Interviewer: The target is acyl carrier protein from an unclassified Spiroplasma: MNILKELKTLIDTENIRVRVKNITPTTKFAESGIDSLDLVNLAMAIESKHGITIDDATLLSLKEKSVQDFIDVIEKQVAAKNK

The starting antibody Fv, numbered sequentially along each chain, is: VH: EVQLLESGGGLVQPGGSLRLSCAASGFTFSKSFMNWVRQAPGKGLEWVSSIRPDGSKTYYADSLKGRFTISRDNSKNTLYLQMNSLRAEDTAVYYCARGIPKRFDIWGQGTLVTVSS VL: QSVLTQPPSASGTPGQRVTISCTGTSSDVGGLSYVSWYQQLPGTAPKLLIYGRGNRASGVPNRFSGSKSGTSASLAISGLRSEDFADYYCGTLDISRLQAVFGGGTRLEIK

The predicted pose of the binder on its target:
């Protein structure tokens, strides 16, 4: 499972505008150029891919988080689903 | 082939209740956001409710005032809408739709709910 | 509070190009993103036409396109055909409430 790769793939296939050369785990979403609506839509697409739910507070605050923070949330939810 | 099939519509008196069902096939239901959208006769589309893939979060239009409950049974690939305290203004075709809020990509053909005395 | 505003009607003749607008009235509808577009033929369920940043849904011909200018989005239909007579809806996410919202719809008449 490579959440970073999934995120990059979705950015490409959804035609999402990005203002940085590379998305890395240290990238902060606020600095990426991805707008809040696109970011929530990306997160929801990842939710659907894995059959998980990210809580609303986390979704609404994603712009203030790093890519690694997002990856950590997804991996935690996938692990909890798979027990 | 991907399909959604609504059922449970019919004629009901004001103040009554109905439970709508939507049977899903041809895709992994447990990974999909699911939604109800309604359309009153001669009117536009109105989003009613959404539910996350695992059922842990639900969302409702403010106009419903707590009268409707969306739910899902992922073991049966079925989406539900429990409608209580029905009013004439709830008369509509109710559509089951798959997808996240900006991408309702599969729709059922709808089931008609008529609220009339 | 989120509202998507569409003209109630539009018209064109076969072969022409028509545009249908969808205007957000609140920053909560996401300003810079495209909206989704749905077609509803008479007596049928809605069908997704356009999503994301102008992506066409599977099987949708390239004469349908989506665009955006500021808080206003447009669906363009070129090479109009009689079968394009339908109601057209824009849709988006009200980000502050994480709820879907539709525009009021535009009836396209083919003269």
């Amino acid at each position: 499972m490579n959440i970073l790769k999934e995120l990059k793939t979705l950015i490409d296939t959804e035609n999402i505008r990005v203002r940085v050369k590379n998305i890395t785990p240290t990238t902060k979403f606020a600095e990426s150029g991805i707008d809040s609506l696109d970011l929530v839509n990306l997160a929801m697409a990842i939710e659907s891919k894995h059959g998980i739910t990210i809580d609303d507070a986390t979704l609404l605050s994603l712009k203030e988080k790093s890519v690694q923070d997002f990856i950590d949330v997804i991996e935690k939810q996938v692990a909890a689903k798979n027990k | 082939e991907v399909q959604l099939l609504e059922s449970g519509g019919g004629l009901v008196q004001p103040g009554g209740s109905l439970r709508l069902s939507c049977a899903a096939s041809g895709f992994t239901f447990s990974k999909s956001f699911m939604n109800w959208v309604r359309q009153a006769p001669g009117k536009g589309l109105e989003w009613v409710s959404s539910i996350r893939p695992d059922g842990s979060k639900t969302y409702y239009a403010d106009s419903l005032k707590g009268r409707f409950t969306i739910s899902r049974d992922n073991s049966k690939n079925t989406l539900y809408l429990q409608m209580n305290s029905l009013r004439a203004e709830d008369t509509a075709v109710y559509y089951c739709a798959r997808g996240i809020p900006k991408r309702f990509d599969i729709w059922g053909q709808g089931t008609l709910v008529t609220v009339s005395s | 509070q989120s509202v998507l505003t569409q003209p109630p009607s539009a018209s064109g003749t076969p072969g022409q190009r028509v545009t249908i607008s969808c205007t957000g009235t609140s920053s909560d509808v996401g300003g810079l993103s495209y909206v989704s577009w749905y077609q509803q033929l008479p007596g049928t369920a809605p069908k997704l036409l356009i999503y994301g940043r102008g992506n066409r849904a599977s099987g949708v011909p390239n004469r349908f396109s989506g665009s955006k200018s500021g808080t206003s989005a447009s669906l363009a239909i070129s090479g109009l055909r009689s079968e394009d007579f339908a109601d057209y809806y824009c849709g988006t996410l009200d980000i502050s409430r994480l709820q879907a919202v539709f525009g009021g719809g535009t009836r396209l008449e083919i003269k």

Designer: All structures and binding changes here are computational predictions, not experimental observations.

Interviewer: The first step is VL Leu98Arg, in CDR-L3. What happens?

Designer: Leu98 rests against the target's Asp56 and Leu60. With arginine, the design ranks far lower, and no reliable binding arrangement emerges. Although Asp56 could offer a charge partner, losing the hydrophobic contact with Leu60 probably matters more.

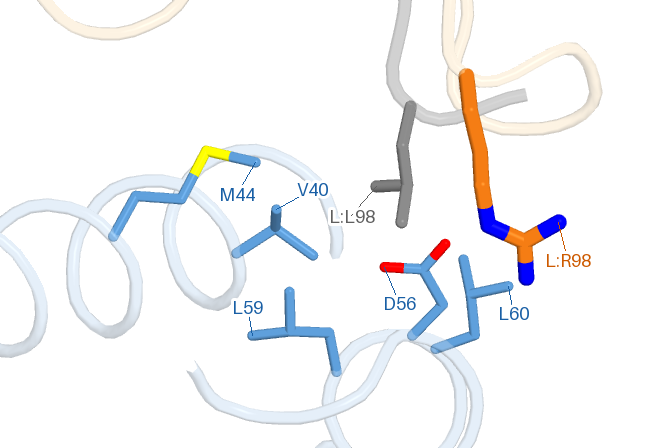
VL Leu98Arg near target Asp56 and Leu60, with the old side chain gray, the new one orange and target residues blue. Each close-up shows one of several predicted models, with close polar atoms joined by dashes; the discussion ignores those that don't recur across predictions.

Interviewer: What about VH Phe33Asp with VH Arg103Gln?

Designer: Phe33 lies against target Met44 and Glu47, while Arg103 forms a salt bridge with target Glu14. Predicted affinity decreases sharply, and the complex cannot be placed with confidence. Putting an acid beside Glu47 and removing a charge pair could both hurt, but their effects cannot be separated.

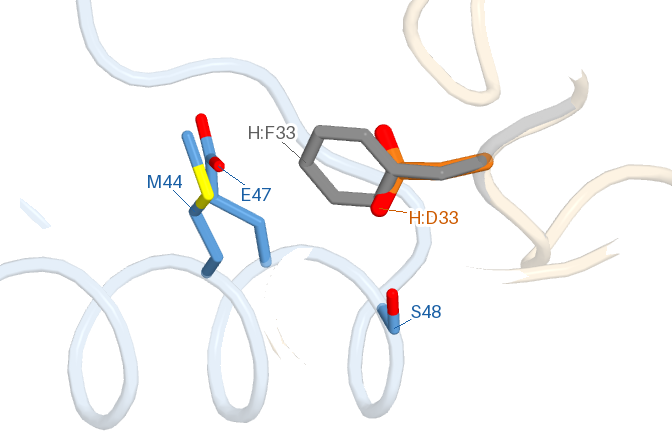
VH Phe33Asp with target Met44, Glu47 and Ser48.

Interviewer: And VL Leu93Ala?

Designer: Leu93 touches Leu37 and Val40 on a target helix. The mutation is predicted to be strongly deleterious, leaving no trustworthy pose. Alanine is probably too short to cover this hydrophobic patch.

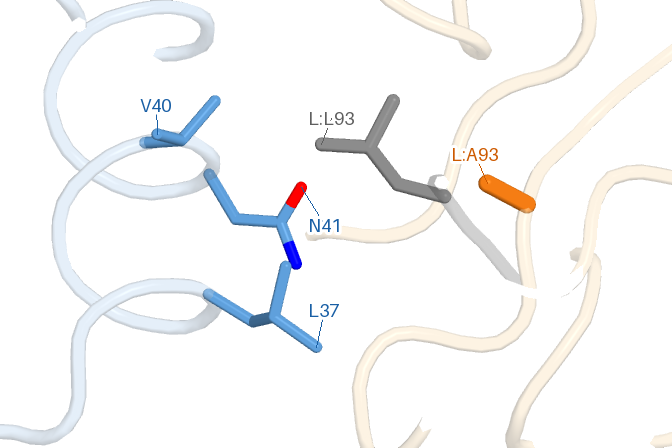
VL Leu93Ala beside target Leu37, Val40 and Asn41.

Interviewer: Next come VH Ile100Gln, VL Tyr34Gly and VL Ile95Leu.

Designer: Ile100, in CDR-H3, touches target Met44. Tyr34 has no stable contact, and Ile95 meets target Ser36, Leu37 and Val40. This variant ranks higher and becomes the best design so far. Gln100 keeps Met44, reaches target Ala45, and hydrogen-bonds to the target backbone at Asn41 and Ala45. Leu95 keeps the same partners, and Gly34 adds none. The new hydrogen bonds are a plausible explanation, though no mutation is isolated.

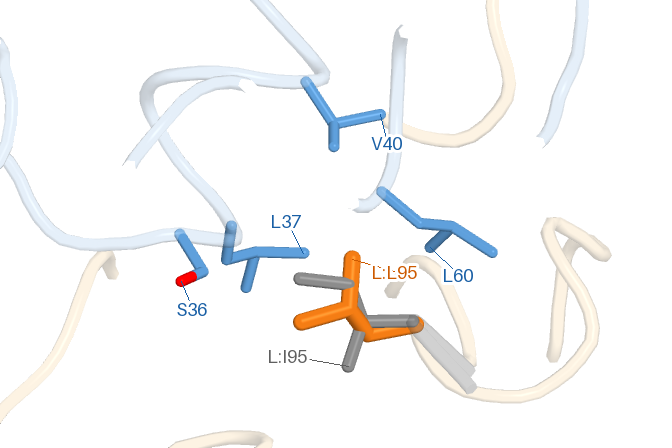
VL Ile95Leu among target Ser36, Leu37, Val40 and Leu60.

Interviewer: How does VL Leu93Ile fare on that design?

Designer: Leu93 still covers target Leu37 and Val40. The isoleucine version is expected to be a weaker binder. It touches target Met44 instead, and VL Leu32 loses target Asp35, although VH Gln100 gains a hydrogen bond to target Asn41. Isoleucine branches closer to the backbone, so shape seems to matter as well as hydrophobicity.

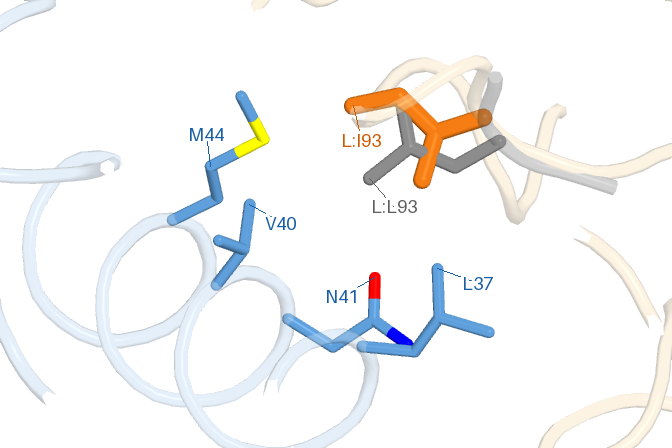
VL Leu93Ile with target Leu37, Val40, Asn41 and Met44.

Interviewer: Now take VH Pro101Phe, VL Leu32His and VL Ser33Asn.

Designer: Pro101 sits against target Met44. In CDR-L1, Leu32 touches target Asp35, and Ser33 hydrogen-bonds to it through the backbone. The combination ranks lower. Phe101 retains Met44, but neither His32 nor Asn33 holds a steady contact. VH Lys31 also loses its hydrogen bond to target Ser48, and VL Leu93 loses target Val40. These losses may explain the result, without singling out one mutation.

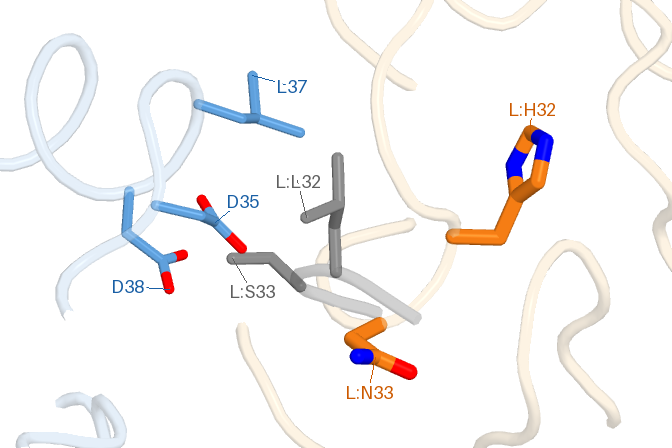
VL Ser33Asn and VL Leu32His near target Asp35, Leu37 and Asp38.

Interviewer: What if VL Leu32His is paired with VH Pro53Thr?

Designer: Leu32 touches target Asp35, while Pro53, in CDR-H2, only grazes target Ser48. Predicted affinity increases, and both mutations are carried forward. Thr53 hydrogen-bonds to the backbone of target Ile52. His32 lies against target Arg17 and hydrogen-bonds to it, and VL Gly31 gains a backbone hydrogen bond to Asp35. Polar partners may suit these target loops, though either mutation could be responsible.

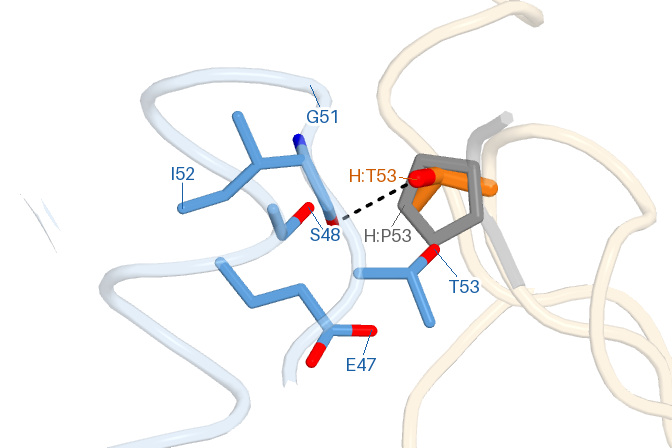
VH Pro53Thr beside target Ser48, Gly51 and Ile52.

Interviewer: The next step combines VL Gly30Lys, VL Ser33Asn and VL Leu93Gly.

Designer: Gly30 brushes target Asp35 and Leu37, Ser33 now hydrogen-bonds to target Asp38, and Leu93 covers target Leu37 and Val40. The design ranks much lower, with no dependable pose. Given the alanine result, stripping away Leu93's side chain could be enough, though the other two may contribute.

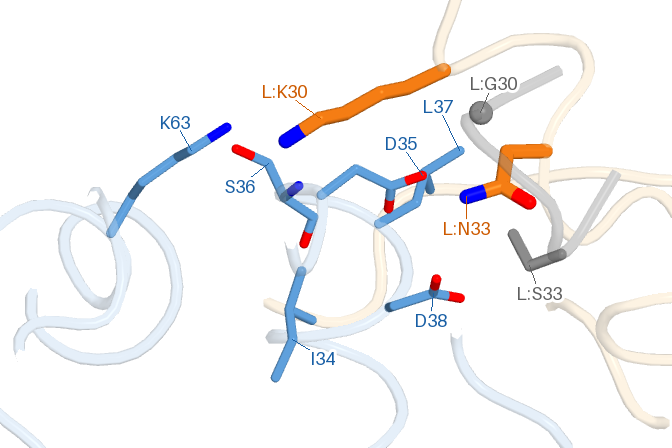
VL Ser33Asn and VL Gly30Lys near target Asp35, Leu37 and Asp38.

Interviewer: What does VH Lys102Ser do?

Designer: Lys102, in CDR-H3, leans against target Leu37. Serine is predicted to be beneficial, giving a new best design so far. Ser102 hydrogen-bonds to target Asn41, and VH Gln100 gains a bond there too. VL His32 moves its packing from target Arg17 to Leu37, and VL Ser33 replaces VL Gly31 in bonding to target Asp35. A small polar group probably fits beside Asn41 better than a long, charged one.

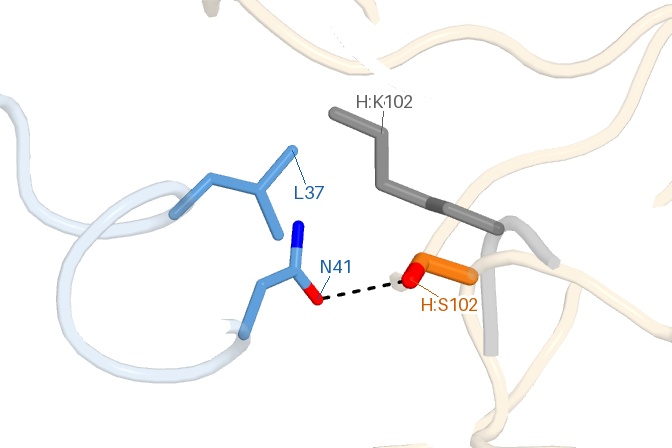
VH Lys102Ser with target Leu37 and Asn41.

Interviewer: And VL Leu93Ser?

Designer: From leucine's position against target Leu37 and Val40, the change to serine decreases predicted affinity. Ser93 only skims Leu37, while VH Phe33 loses target Ser48 and VH Gln100 loses a hydrogen bond to target Asn41. Again, the patch seems to need leucine's reach and shape.

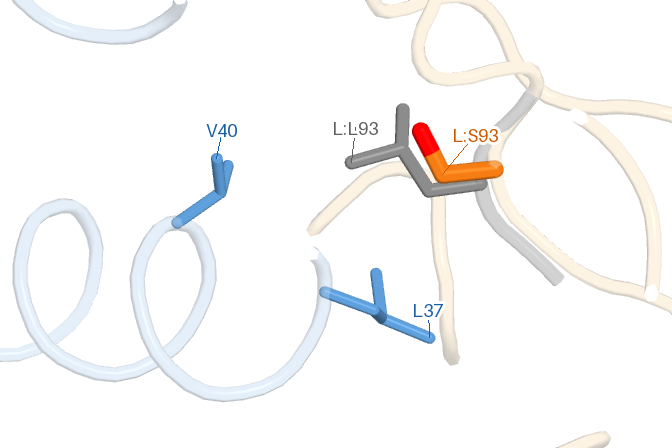
VL Leu93Ser near target Leu37 and Val40.

Interviewer: How about VH Lys57Arg, VH Tyr59Phe and VL Gly34Ser?

Designer: Lys57 and Gly34 make only glancing contact with target Thr53 and Leu37, respectively. Tyr59 rests on target Asp56 and hydrogen-bonds to it. The set is predicted to be neutral and is not kept. Arg57 forms a salt bridge with Asp56 and Ser34 settles against Leu37, but Phe59, lacking the hydroxyl, hardly reaches Asp56. Gains and losses may cancel.

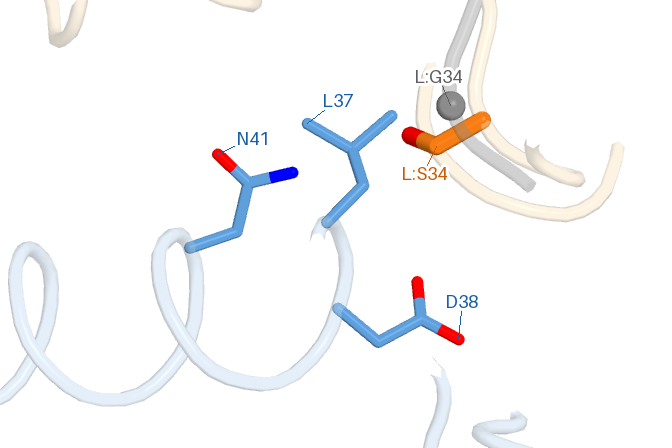
VL Gly34Ser with target Leu37, Asp38 and Asn41.

Interviewer: What happens with the reversion VH Thr53Pro?

Designer: Thr53 hydrogen-bonds to the backbone of target Ile52. The proline version ranks about the same, so threonine stays. Pro53 touches target Gly51, and VH Ser56 gains a hydrogen bond to target Thr53, perhaps compensating. This suggests that VL Leu32His mattered more in the earlier pair, although the background has since changed.

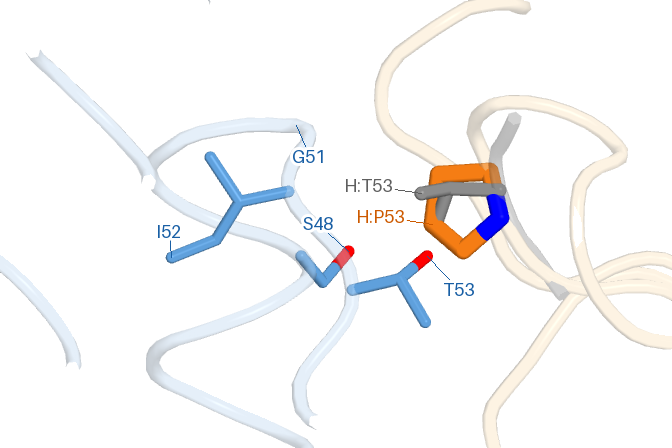
VH Thr53Pro beside target Gly51, Ile52 and Thr53.

Interviewer: And VH Thr53Pro together with VH Gln100Arg and VL His32Leu?

Designer: Thr53 has that same backbone bond, Gln100 hydrogen-bonds to target Asn41 and touches Met44, and His32 contacts target Leu37. This is expected to be a weaker binder. Arg100 keeps Met44 and forms a salt bridge with target Glu14, but gives up the Asn41 bonds. Leu32 has no lasting contact, and Pro53 has only faint ones. Since proline alone changes little, the cost probably comes from one or both of the others.

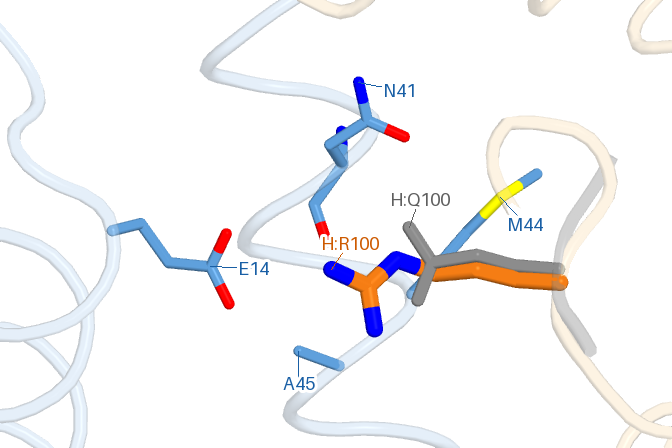
VH Gln100Arg among target Glu14, Asn41, Met44 and Ala45.

Interviewer: Next are VH Arg52Asp and VH Pro101Leu.

Designer: Arg52, in CDR-H2, forms salt bridges with target Glu47 and Asp56, touches target Thr53, and hydrogen-bonds to the backbone of target Ile54. Pro101 meets target Met44. Predicted affinity decreases greatly, and the antibody adopts a different pose. Asp52 has no stable partner, while Leu101 makes a backbone hydrogen bond to Asp56. An acid facing two target acids would plausibly be repelled.

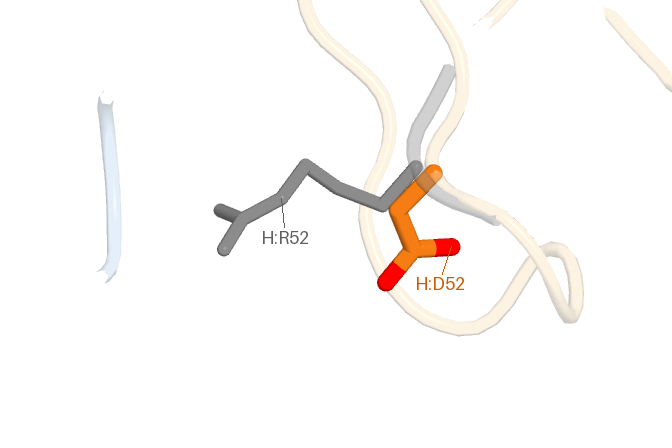
VH Arg52Asp, with no target residue close enough to be drawn.

Interviewer: What about VH Arg52Gln with VL Asn55Phe?

Designer: Arg52 holds the network just described, and Asn55, in CDR-L2, hydrogen-bonds to the backbone of target Thr13. The pair is predicted to be strongly deleterious. The pose shifts, Gln52 only brushes target Glu47, Ile52 and Thr53, and Phe55 lies against target Asn15. VH Lys31 and VH Phe33 also lose contacts. The missing positive charge is a likely cause, though neither arginine replacement is tested alone.

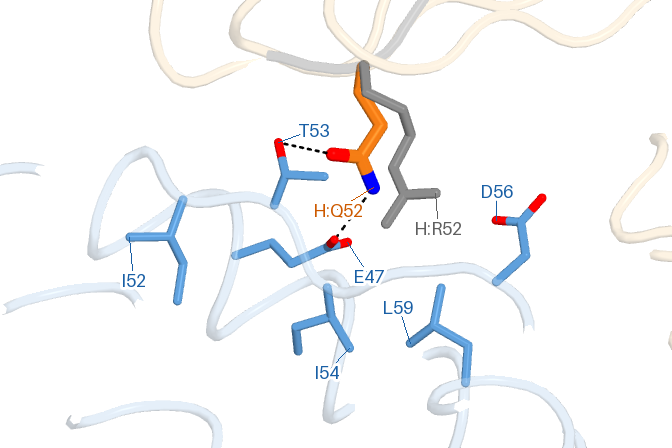
VH Arg52Gln near target Glu47, Thr53, Ile54 and Asp56.

Interviewer: And VH Pro101Leu by itself?

Designer: Pro101 lies against target Met44, and replacing it makes the design rank lower. Leu101 still touches Met44, but VH Lys31 loses target Gly51, VL Asn55 loses its bond to target Thr13, and VL Leu93 loses target Val40. Proline may hold CDR-H3 in a shape that seats both chains. The decrease is smaller than when Arg52Asp accompanies it, further implicating that mutation.

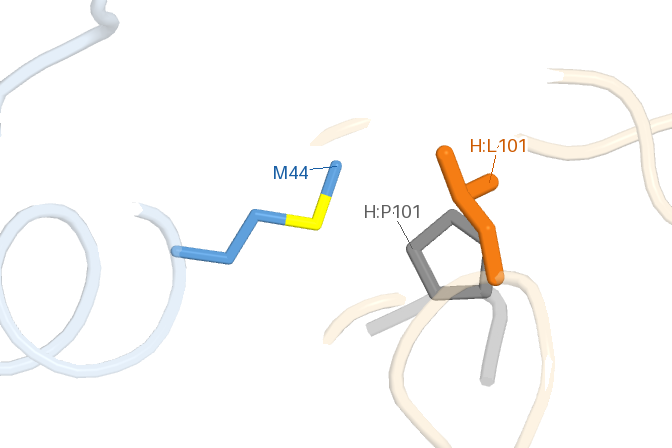
VH Pro101Leu beside target Met44.

Interviewer: Which design is best overall?

Designer: The one carrying VH Pro53Thr, Ile100Gln and Lys102Ser, with VL Leu32His, Tyr34Gly and Ile95Leu. It ranks far higher than the start, and its interface is predicted with confidence.

Its sequence is: VH: EVQLLESGGGLVQPGGSLRLSCAASGFTFSKSFMNWVRQAPGKGLEWVSSIRTDGSKTYYADSLKGRFTISRDNSKNTLYLQMNSLRAEDTAVYYCARGQPSRFDIWGQGTLVTVSS VL: QSVLTQPPSASGTPGQRVTISCTGTSSDVGGHSGVSWYQQLPGTAPKLLIYGRGNRASGVPNRFSGSKSGTSASLAISGLRSEDFADYYCGTLDLSRLQAVFGGGTRLEIK

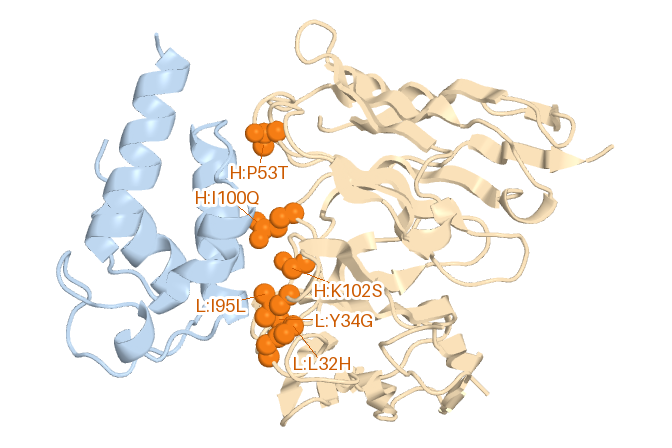
The final complex, with the target pale blue, the binder pale orange and side chains that differ from the start as orange spheres.

Interviewer: So what does this target want from a binder?

Designer: The predictions favor hydrophobic cover for the target's Leu37, Val40 and Leu60, supplied by VL Leu93, Leu95 and Leu98, with VH Phe33 and Pro101 against target Met44. Target Asn41 suits uncharged hydrogen-bonding partners, here VH Gln100 and Ser102. The target's acids appear to want positive partners: VH Arg52 for Glu47 and Asp56, VH Arg103 for Glu14, and VL Arg53 for Asp35 and Asp38, though that last arginine is never varied. VH position 53 accepts threonine or proline.

The predictions argue against shrinking or reshaping VL Leu93, putting arginine at VL position 98, enlarging VH Pro101, and, judging from paired mutations, removing the charge of VH Arg52.